Designing an antibody Fv against a DUF1858 domain

An arginine on a helix, with an isoleucine beside it, marked this site on the DUF1858 domain-containing protein from the Terrabacteria group. All structures and outcomes here were computer predictions, and nothing was measured.

Target sequence: MIEIDADATIYQIVKDYPVIKEIMVELGFKDILKPGLLQSVGRIMSINKGCSMKNIPIIEAQNVFKANGFYLRIQD

Starting Fv: VH: EVQLQQSGAELARPGASVKLSCKASGYTSTYSVTQWVKQRPGQGLEWIGAILMKSGFARYIQNFKGKATLTADKSSSTAYMQLSSLASEDSAVYYCARSEVLPGGRVRIYWGQGTSVTVSS VL: DIVMTQSPASLSMAIGEKVTIRCITSTDVGNEVNWYQQKPGEPPKLLISEAKTLQPGVPSRFSSSGYGTDFVFTIENMLSEDVADYYCLQGLSTPRTFGGGTKLEIK

Predicted starting complex, target first:
Amino acid sequence: MIEIDADATIYQIVKDYPVIKEIMVELGFKDILKPGLLQSVGRIMSINKGCSMKNIPIIEAQNVFKANGFYLRIQD
Amino acid sequence: EVQLQQSGAELARPGASVKLSCKASGYTSTYSVTQWVKQRPGQGLEWIGAILMKSGFARYIQNFKGKATLTADKSSSTAYMQLSSLASEDSAVYYCARSEVLPGGRVRIYWGQGTSVTVSS
Amino acid sequence: DIVMTQSPASLSMAIGEKVTIRCITSTDVGNEVNWYQQKPGEPPKLLISEAKTLQPGVPSRFSSSGYGTDFVFTIENMLSEDVADYYCLQGLSTPRTFGGGTKLEIK
Repeated sequence: MIEIDADATIYQIVKDYPVIKEIMVELGFKDILKPGLLQSVGRIMSINKGCSMKNIPIIEAQNVFKANGFYLRIQD
Repeated sequence: EVQLQQSGAELARPGASVKLSCKASGYTSTYSVTQWVKQRPGQGLEWIGAILMKSGFARYIQNFKGKATLTADKSSSTAYMQLSSLASEDSAVYYCARSEVLPGGRVRIYWGQGTSVTVSS
Repeated sequence: DIVMTQSPASLSMAIGEKVTIRCITSTDVGNEVNWYQQKPGEPPKLLISEAKTLQPGVPSRFSSSGYGTDFVFTIENMLSEDVADYYCLQGLSTPRTFGGGTKLEIK
């Protein structure tokens, strides 16, 4: 199972694993599809912060990633 | 065409704080990013951090955590950087740079003219 | 943090000569290296993004190549207006990091 840091930039993790873009859309991050946003906002934003802003429980995000073969690591 | 105007030069004593501003005019997008860079006299460029203008979420290089605080006022398209507990090593020119998403999705970067901060006893 | 090792630190070249500046990254950054020019008293100017993409208005005598950890910036046929400091910057990871810079002068 591939480990992903919930505080890494979305740009870096999508660059490393392009399928994560589709997982992010499933979670409700549809803005990632807008032209230029991954290359701009995505270089700063993280899954952890994005979930917080969208009121998505991080445990639910972790479950969705797990179903797709990824372990979303959340640092205490 | 986007233009960035940075606030004027600062003279400060050790231990004080200063707040620098960086205002964009012209076309600006909802999803812009402001970055800040330090350059000491005769030295190279140091990346400080960046802030998402819409959300206010910021990231910093470790050396500037606790030293710099980035904030944004989206309605005025102005980014701020506060430098606290000023010391002689904080004397530098500070640049802001703004990344804008243009129509069609292309990303452009624009630079401010720089703000000089001088810390003297 | 990704360390950017830029060389040489200074370079003197005659008009018309080829300028070569190298940037080595401590980890693989793919194509995520940008090149900046800075003239005295001015802010940095982006010349090349993502290792090879020339910015609008930048003369074709400027070029760059590289992938992974080894990046090269080139000026063909140096002109007096190219006297400046040059910096590489990686954009893959936060924090972003600059190389140490190269001061380019006329011989």

Numbering runs sequentially along each chain; binder residues carry VH or VL, and all others belong to the target. At the start, VL faced the arginine, R43, along with Y11, Q12 and K15, while VH covered the nonpolar V41, I44 and M45. The starting Fv was the first running best.

In this binder, VH R59D was predicted to reduce binding greatly. The arginine in CDR-H2 had hydrogen-bonded to the backbones of D7 and I44 and rested against T9 and I44. Aspartate formed a salt bridge with K49 instead, and the pose shifted. The new charge pair apparently could not replace a long side chain anchored to the target's backbone.

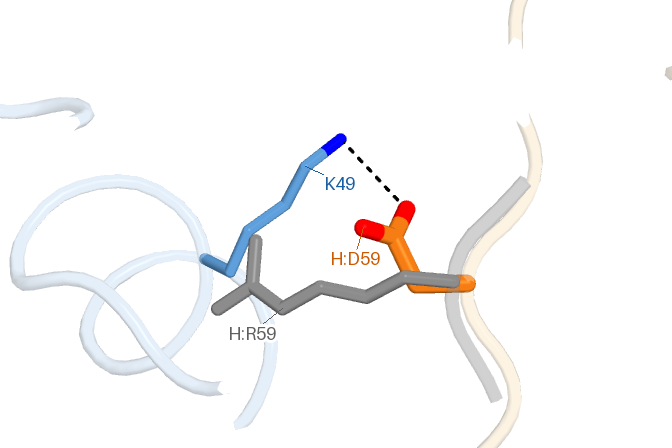
VH R59D near K49, with the old binder laid onto the new pose, the old side chain gray, the new one orange and target residues blue. The close-ups each come from a single predicted structure, whose polar contacts are dashed; the text counts only contacts that most of the models share.

If VH V33L were made, binding would probably be severely compromised. The valine in CDR-H1 had only grazed S40, V41 and I44. Leucine pressed against S40, and VH Y31 lost its hydrogen bond to K34. There may have been too little room for a longer side chain.

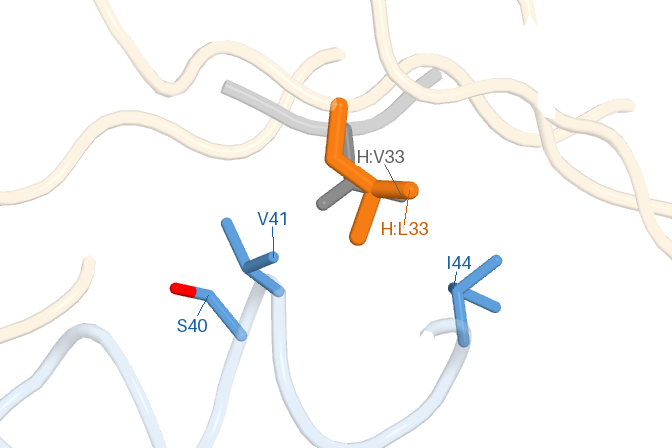
VH V33L with S40, V41 and I44.

VL S93L likely made the Fv a looser binder than the running best. In CDR-L3, a hydrogen bond to Q12 gave way to simple packing, and the VH Y31 bond to K34 disappeared. Leucine was perhaps too bulky beside this polar partner.

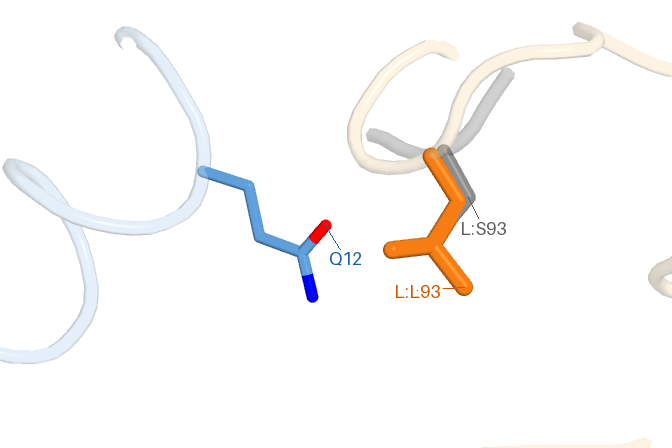
VL S93L with Q12.

VL G91D was predicted to boost binding. The glycine in CDR-L3 had held R43 through a backbone hydrogen bond. Aspartate kept that bond and added a salt bridge, plausibly helping by placing negative charge where there had been no side chain. This variant became the running best.

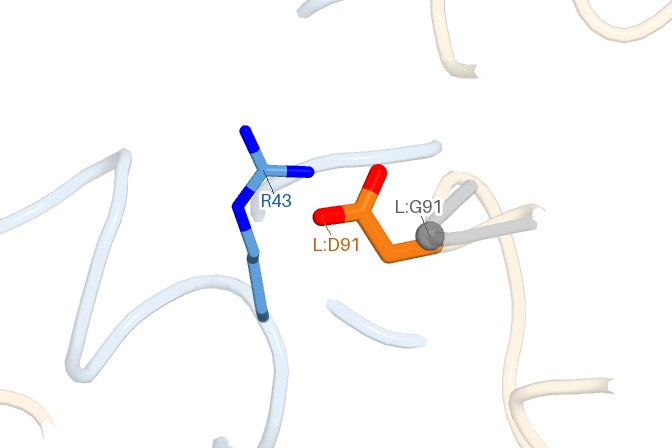
VL G91D with R43.

With VH V101R + VL N31R, binding would probably be badly compromised. The valine in CDR-H3 had lain against G36, and the asparagine in CDR-L1 had hydrogen-bonded to K15. The variant could not be placed reliably on the target. Added positive charge may have been unwelcome near K15 and R43, but neither swap could be blamed individually.

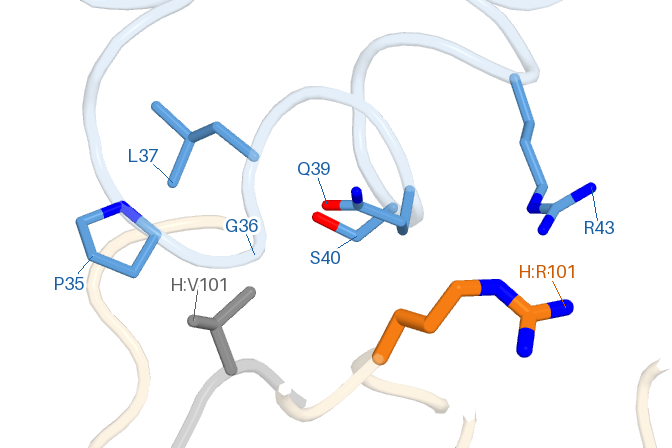
VH V101R near P35, G36, L37, Q39, S40 and R43, with the variant laid onto the earlier pose.

VH L52I + VH S55R likely loosened binding. In CDR-H2, isoleucine retained leucine's contacts with V41, I44 and M45, and arginine touched M53 as serine had. With the partners unchanged, the contacts did not explain the decline.

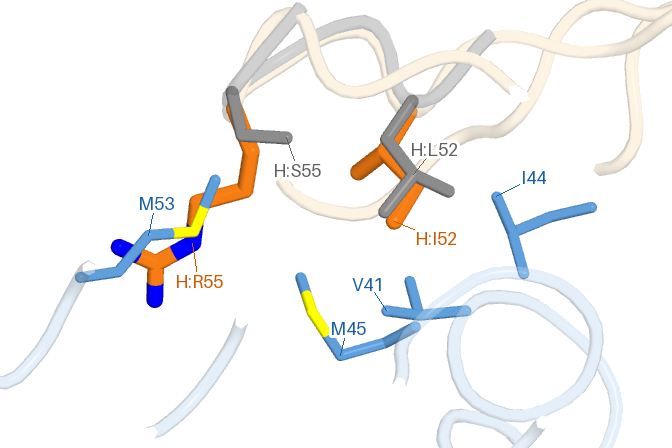
VH L52I + VH S55R with V41, I44, M45 and M53.

In this binder, VH F57N sharply reduced predicted binding. The CDR-H2 phenylalanine had covered I44, M45 and K49, whereas asparagine hardly reached them. A small polar group was presumably a poor substitute for a ring on this largely greasy patch.

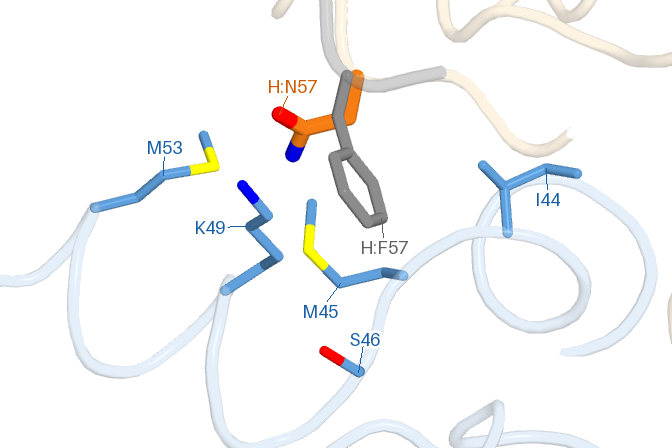
VH F57N with I44, M45, S46, K49 and M53.

If VL G30Y were made, binding would probably be improved. The CDR-L1 glycine had made no lasting contact. Tyrosine lay against K15 and D16 and hydrogen-bonded to D16, seemingly extending the interface, although VL T94 traded its bond to the R43 backbone for contact with T9. The swap joined VL G91D in the running best.

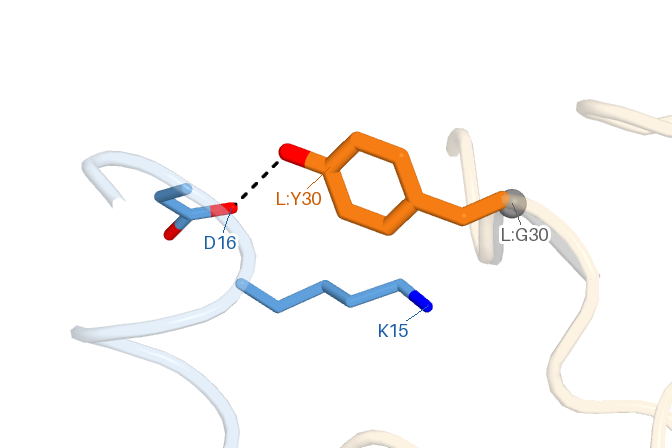
VL G30Y with K15 and D16.

VL E32D likely left the Fv neither tighter nor looser. The shorter acid in CDR-L1 lost some packing against K15 but kept the hydrogen bond to Y11 and the salt bridges with K15 and R43. Charge seemed to matter more than length, and the running best retained glutamate.

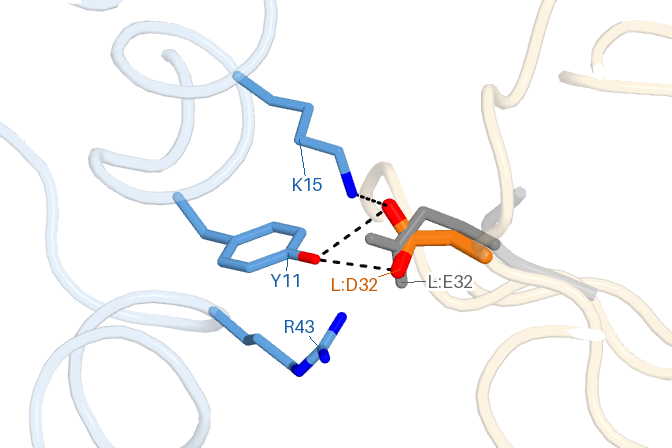
VL E32D with Y11, K15 and R43.

VL L92Y + VL R96F was predicted to strengthen binding. In CDR-L3, tyrosine gave up leucine's contact with Y11, stayed against Q12 and K15, and added a hydrogen bond to D16. Phenylalanine replaced a positive charge close to R43 with a ring lying against R43 and I44. Both the new bond and relief from repulsion could have helped, and the pair entered the running best together.

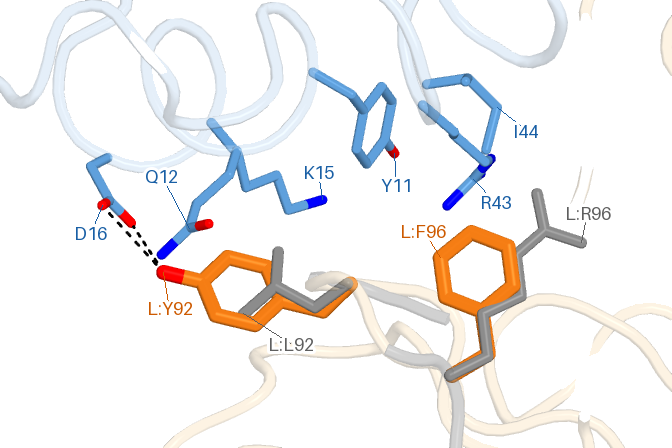
VL L92Y + VL R96F with Y11, Q12, K15, D16, R43 and I44.

If VH R59N + VL Y92T were made, binding would probably suffer greatly. Asparagine lost the arginine's bonds to the D7 and I44 backbones. Threonine lost the tyrosine's contacts with Q12, K15 and D16, while its backbone bonded to T9. The result echoed VH R59D, though either shortened side chain could have contributed.

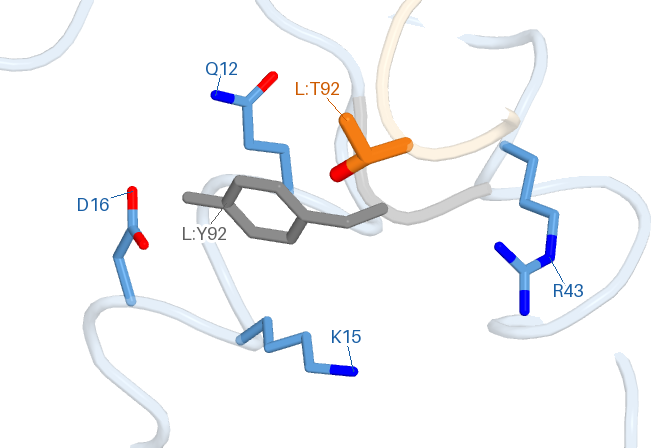
VL Y92T with Q12, K15, D16 and R43.

VH L52I + VL E32D likely made binding neither tighter nor looser. Isoleucine kept the same nonpolar partners and aspartate the same salt bridges, although VL E50 lost its bridge to R43. This tolerance suggested, without proving, that VH S55R had caused the earlier paired variant's decline. Neither swap was kept.

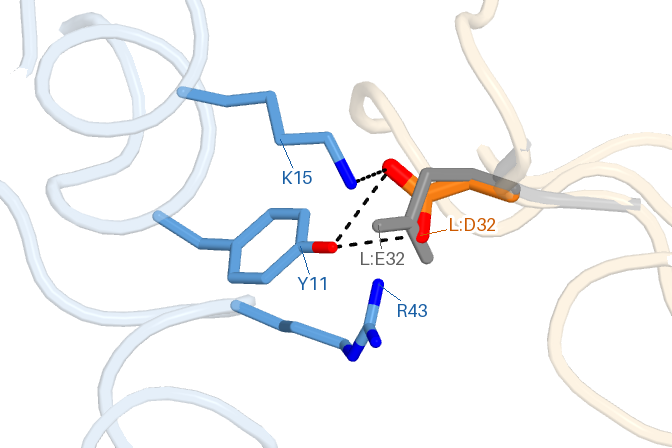
VL E32D with Y11, K15 and R43.

In this binder, VH V107I did not appreciably alter predicted binding. The CDR-H3 valine had touched G36 and S40; isoleucine kept only G36. VH G105 lost a backbone bond to G36 while VH Y31 regained its bond to K34, so the changes may have balanced. Valine stayed.

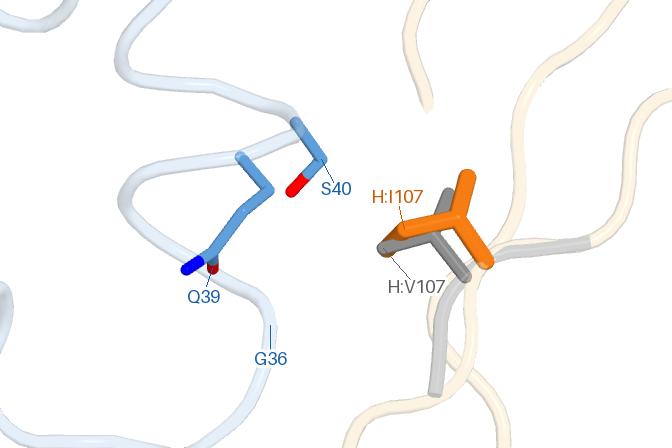
VH V107I with G36, Q39 and S40.

With VH V33K, binding would probably be severely compromised. Valine by then sat against S40 and V41, and lysine left no trustworthy model of the complex. Together with VH V33L, this suggested a tight space unsuited to long side chains, charged or not.

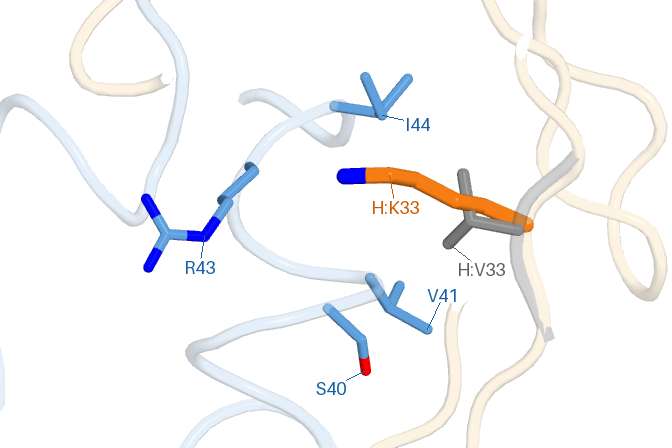
VH V33K near S40, V41, R43 and I44, with the variant laid onto the earlier pose.

VH F57Y + VH G105S likely left binding about level with the running best. Tyrosine preserved the ring's contacts with I44, M45 and K49. In CDR-H3, serine exchanged glycine's backbone bond with G36 for packing against P35 and a bond to its backbone. These looked like even trades, and neither was carried forward.

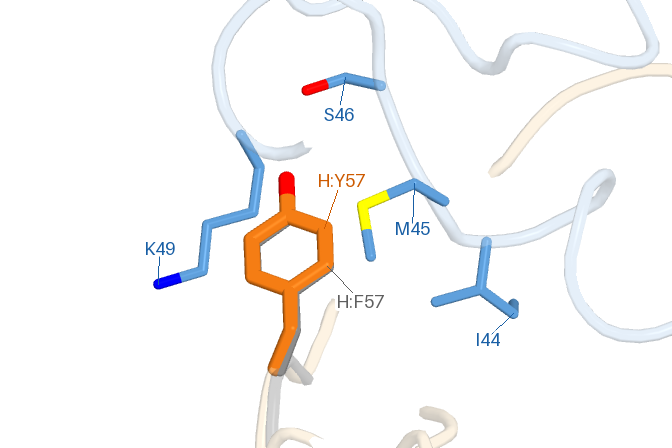
VH F57Y with I44, M45, S46 and K49.

VL S93V was predicted to leave binding essentially unchanged, and serine stayed. Like leucine, valine replaced the hydrogen bond to Q12 with packing. Losing that bond was therefore unlikely to explain the leucine result alone; size may have mattered, though the surrounding binder had also changed.

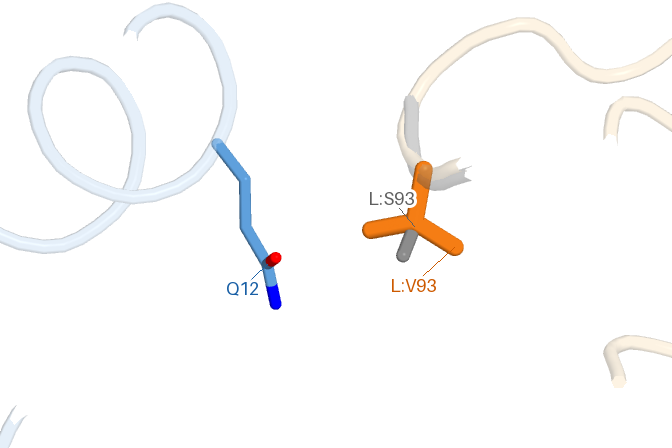
VL S93V with Q12.

The best design overall carried VL G30Y + VL G91D + VL L92Y + VL R96F. It had a confidently modelled interface and was predicted to bind far better than the starting Fv.

Final Fv: VH: EVQLQQSGAELARPGASVKLSCKASGYTSTYSVTQWVKQRPGQGLEWIGAILMKSGFARYIQNFKGKATLTADKSSSTAYMQLSSLASEDSAVYYCARSEVLPGGRVRIYWGQGTSVTVSS VL: DIVMTQSPASLSMAIGEKVTIRCITSTDVYNEVNWYQQKPGEPPKLLISEAKTLQPGVPSRFSSSGYGTDFVFTIENMLSEDVADYYCLQDYSTPFTFGGGTKLEIK

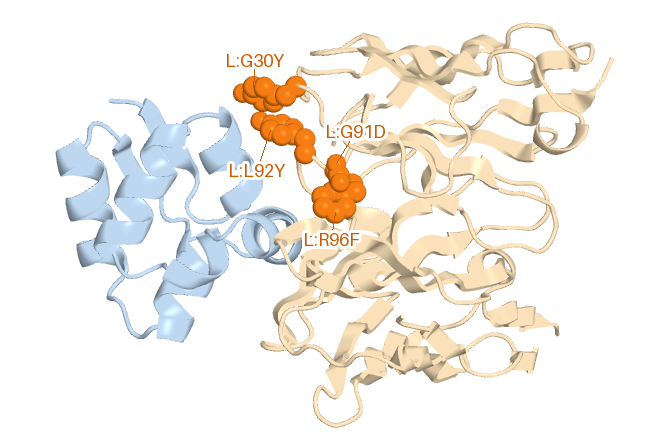
The whole final complex, with the target pale blue, the binder pale orange and side chains that differ from the start as orange spheres.

The predictions favored acids around the target's R43 and K15: aspartate at VL 91 and either glutamate or aspartate at VL 32. They favored tyrosine at VL 30 reaching K15 and D16 and, as a pair, tyrosine at VL 92 with phenylalanine at VL 96. The patch around I44 and M45 suited leucine or isoleucine at VH 52 and an aromatic ring at VH 57, with arginine at VH 59 holding the target's backbone. Compact side chains suited VH 33 and VL 93. The predictions argued against lengthening those two, shortening VH 57 or VH 59, and probably against placing positive charge near K15 and R43.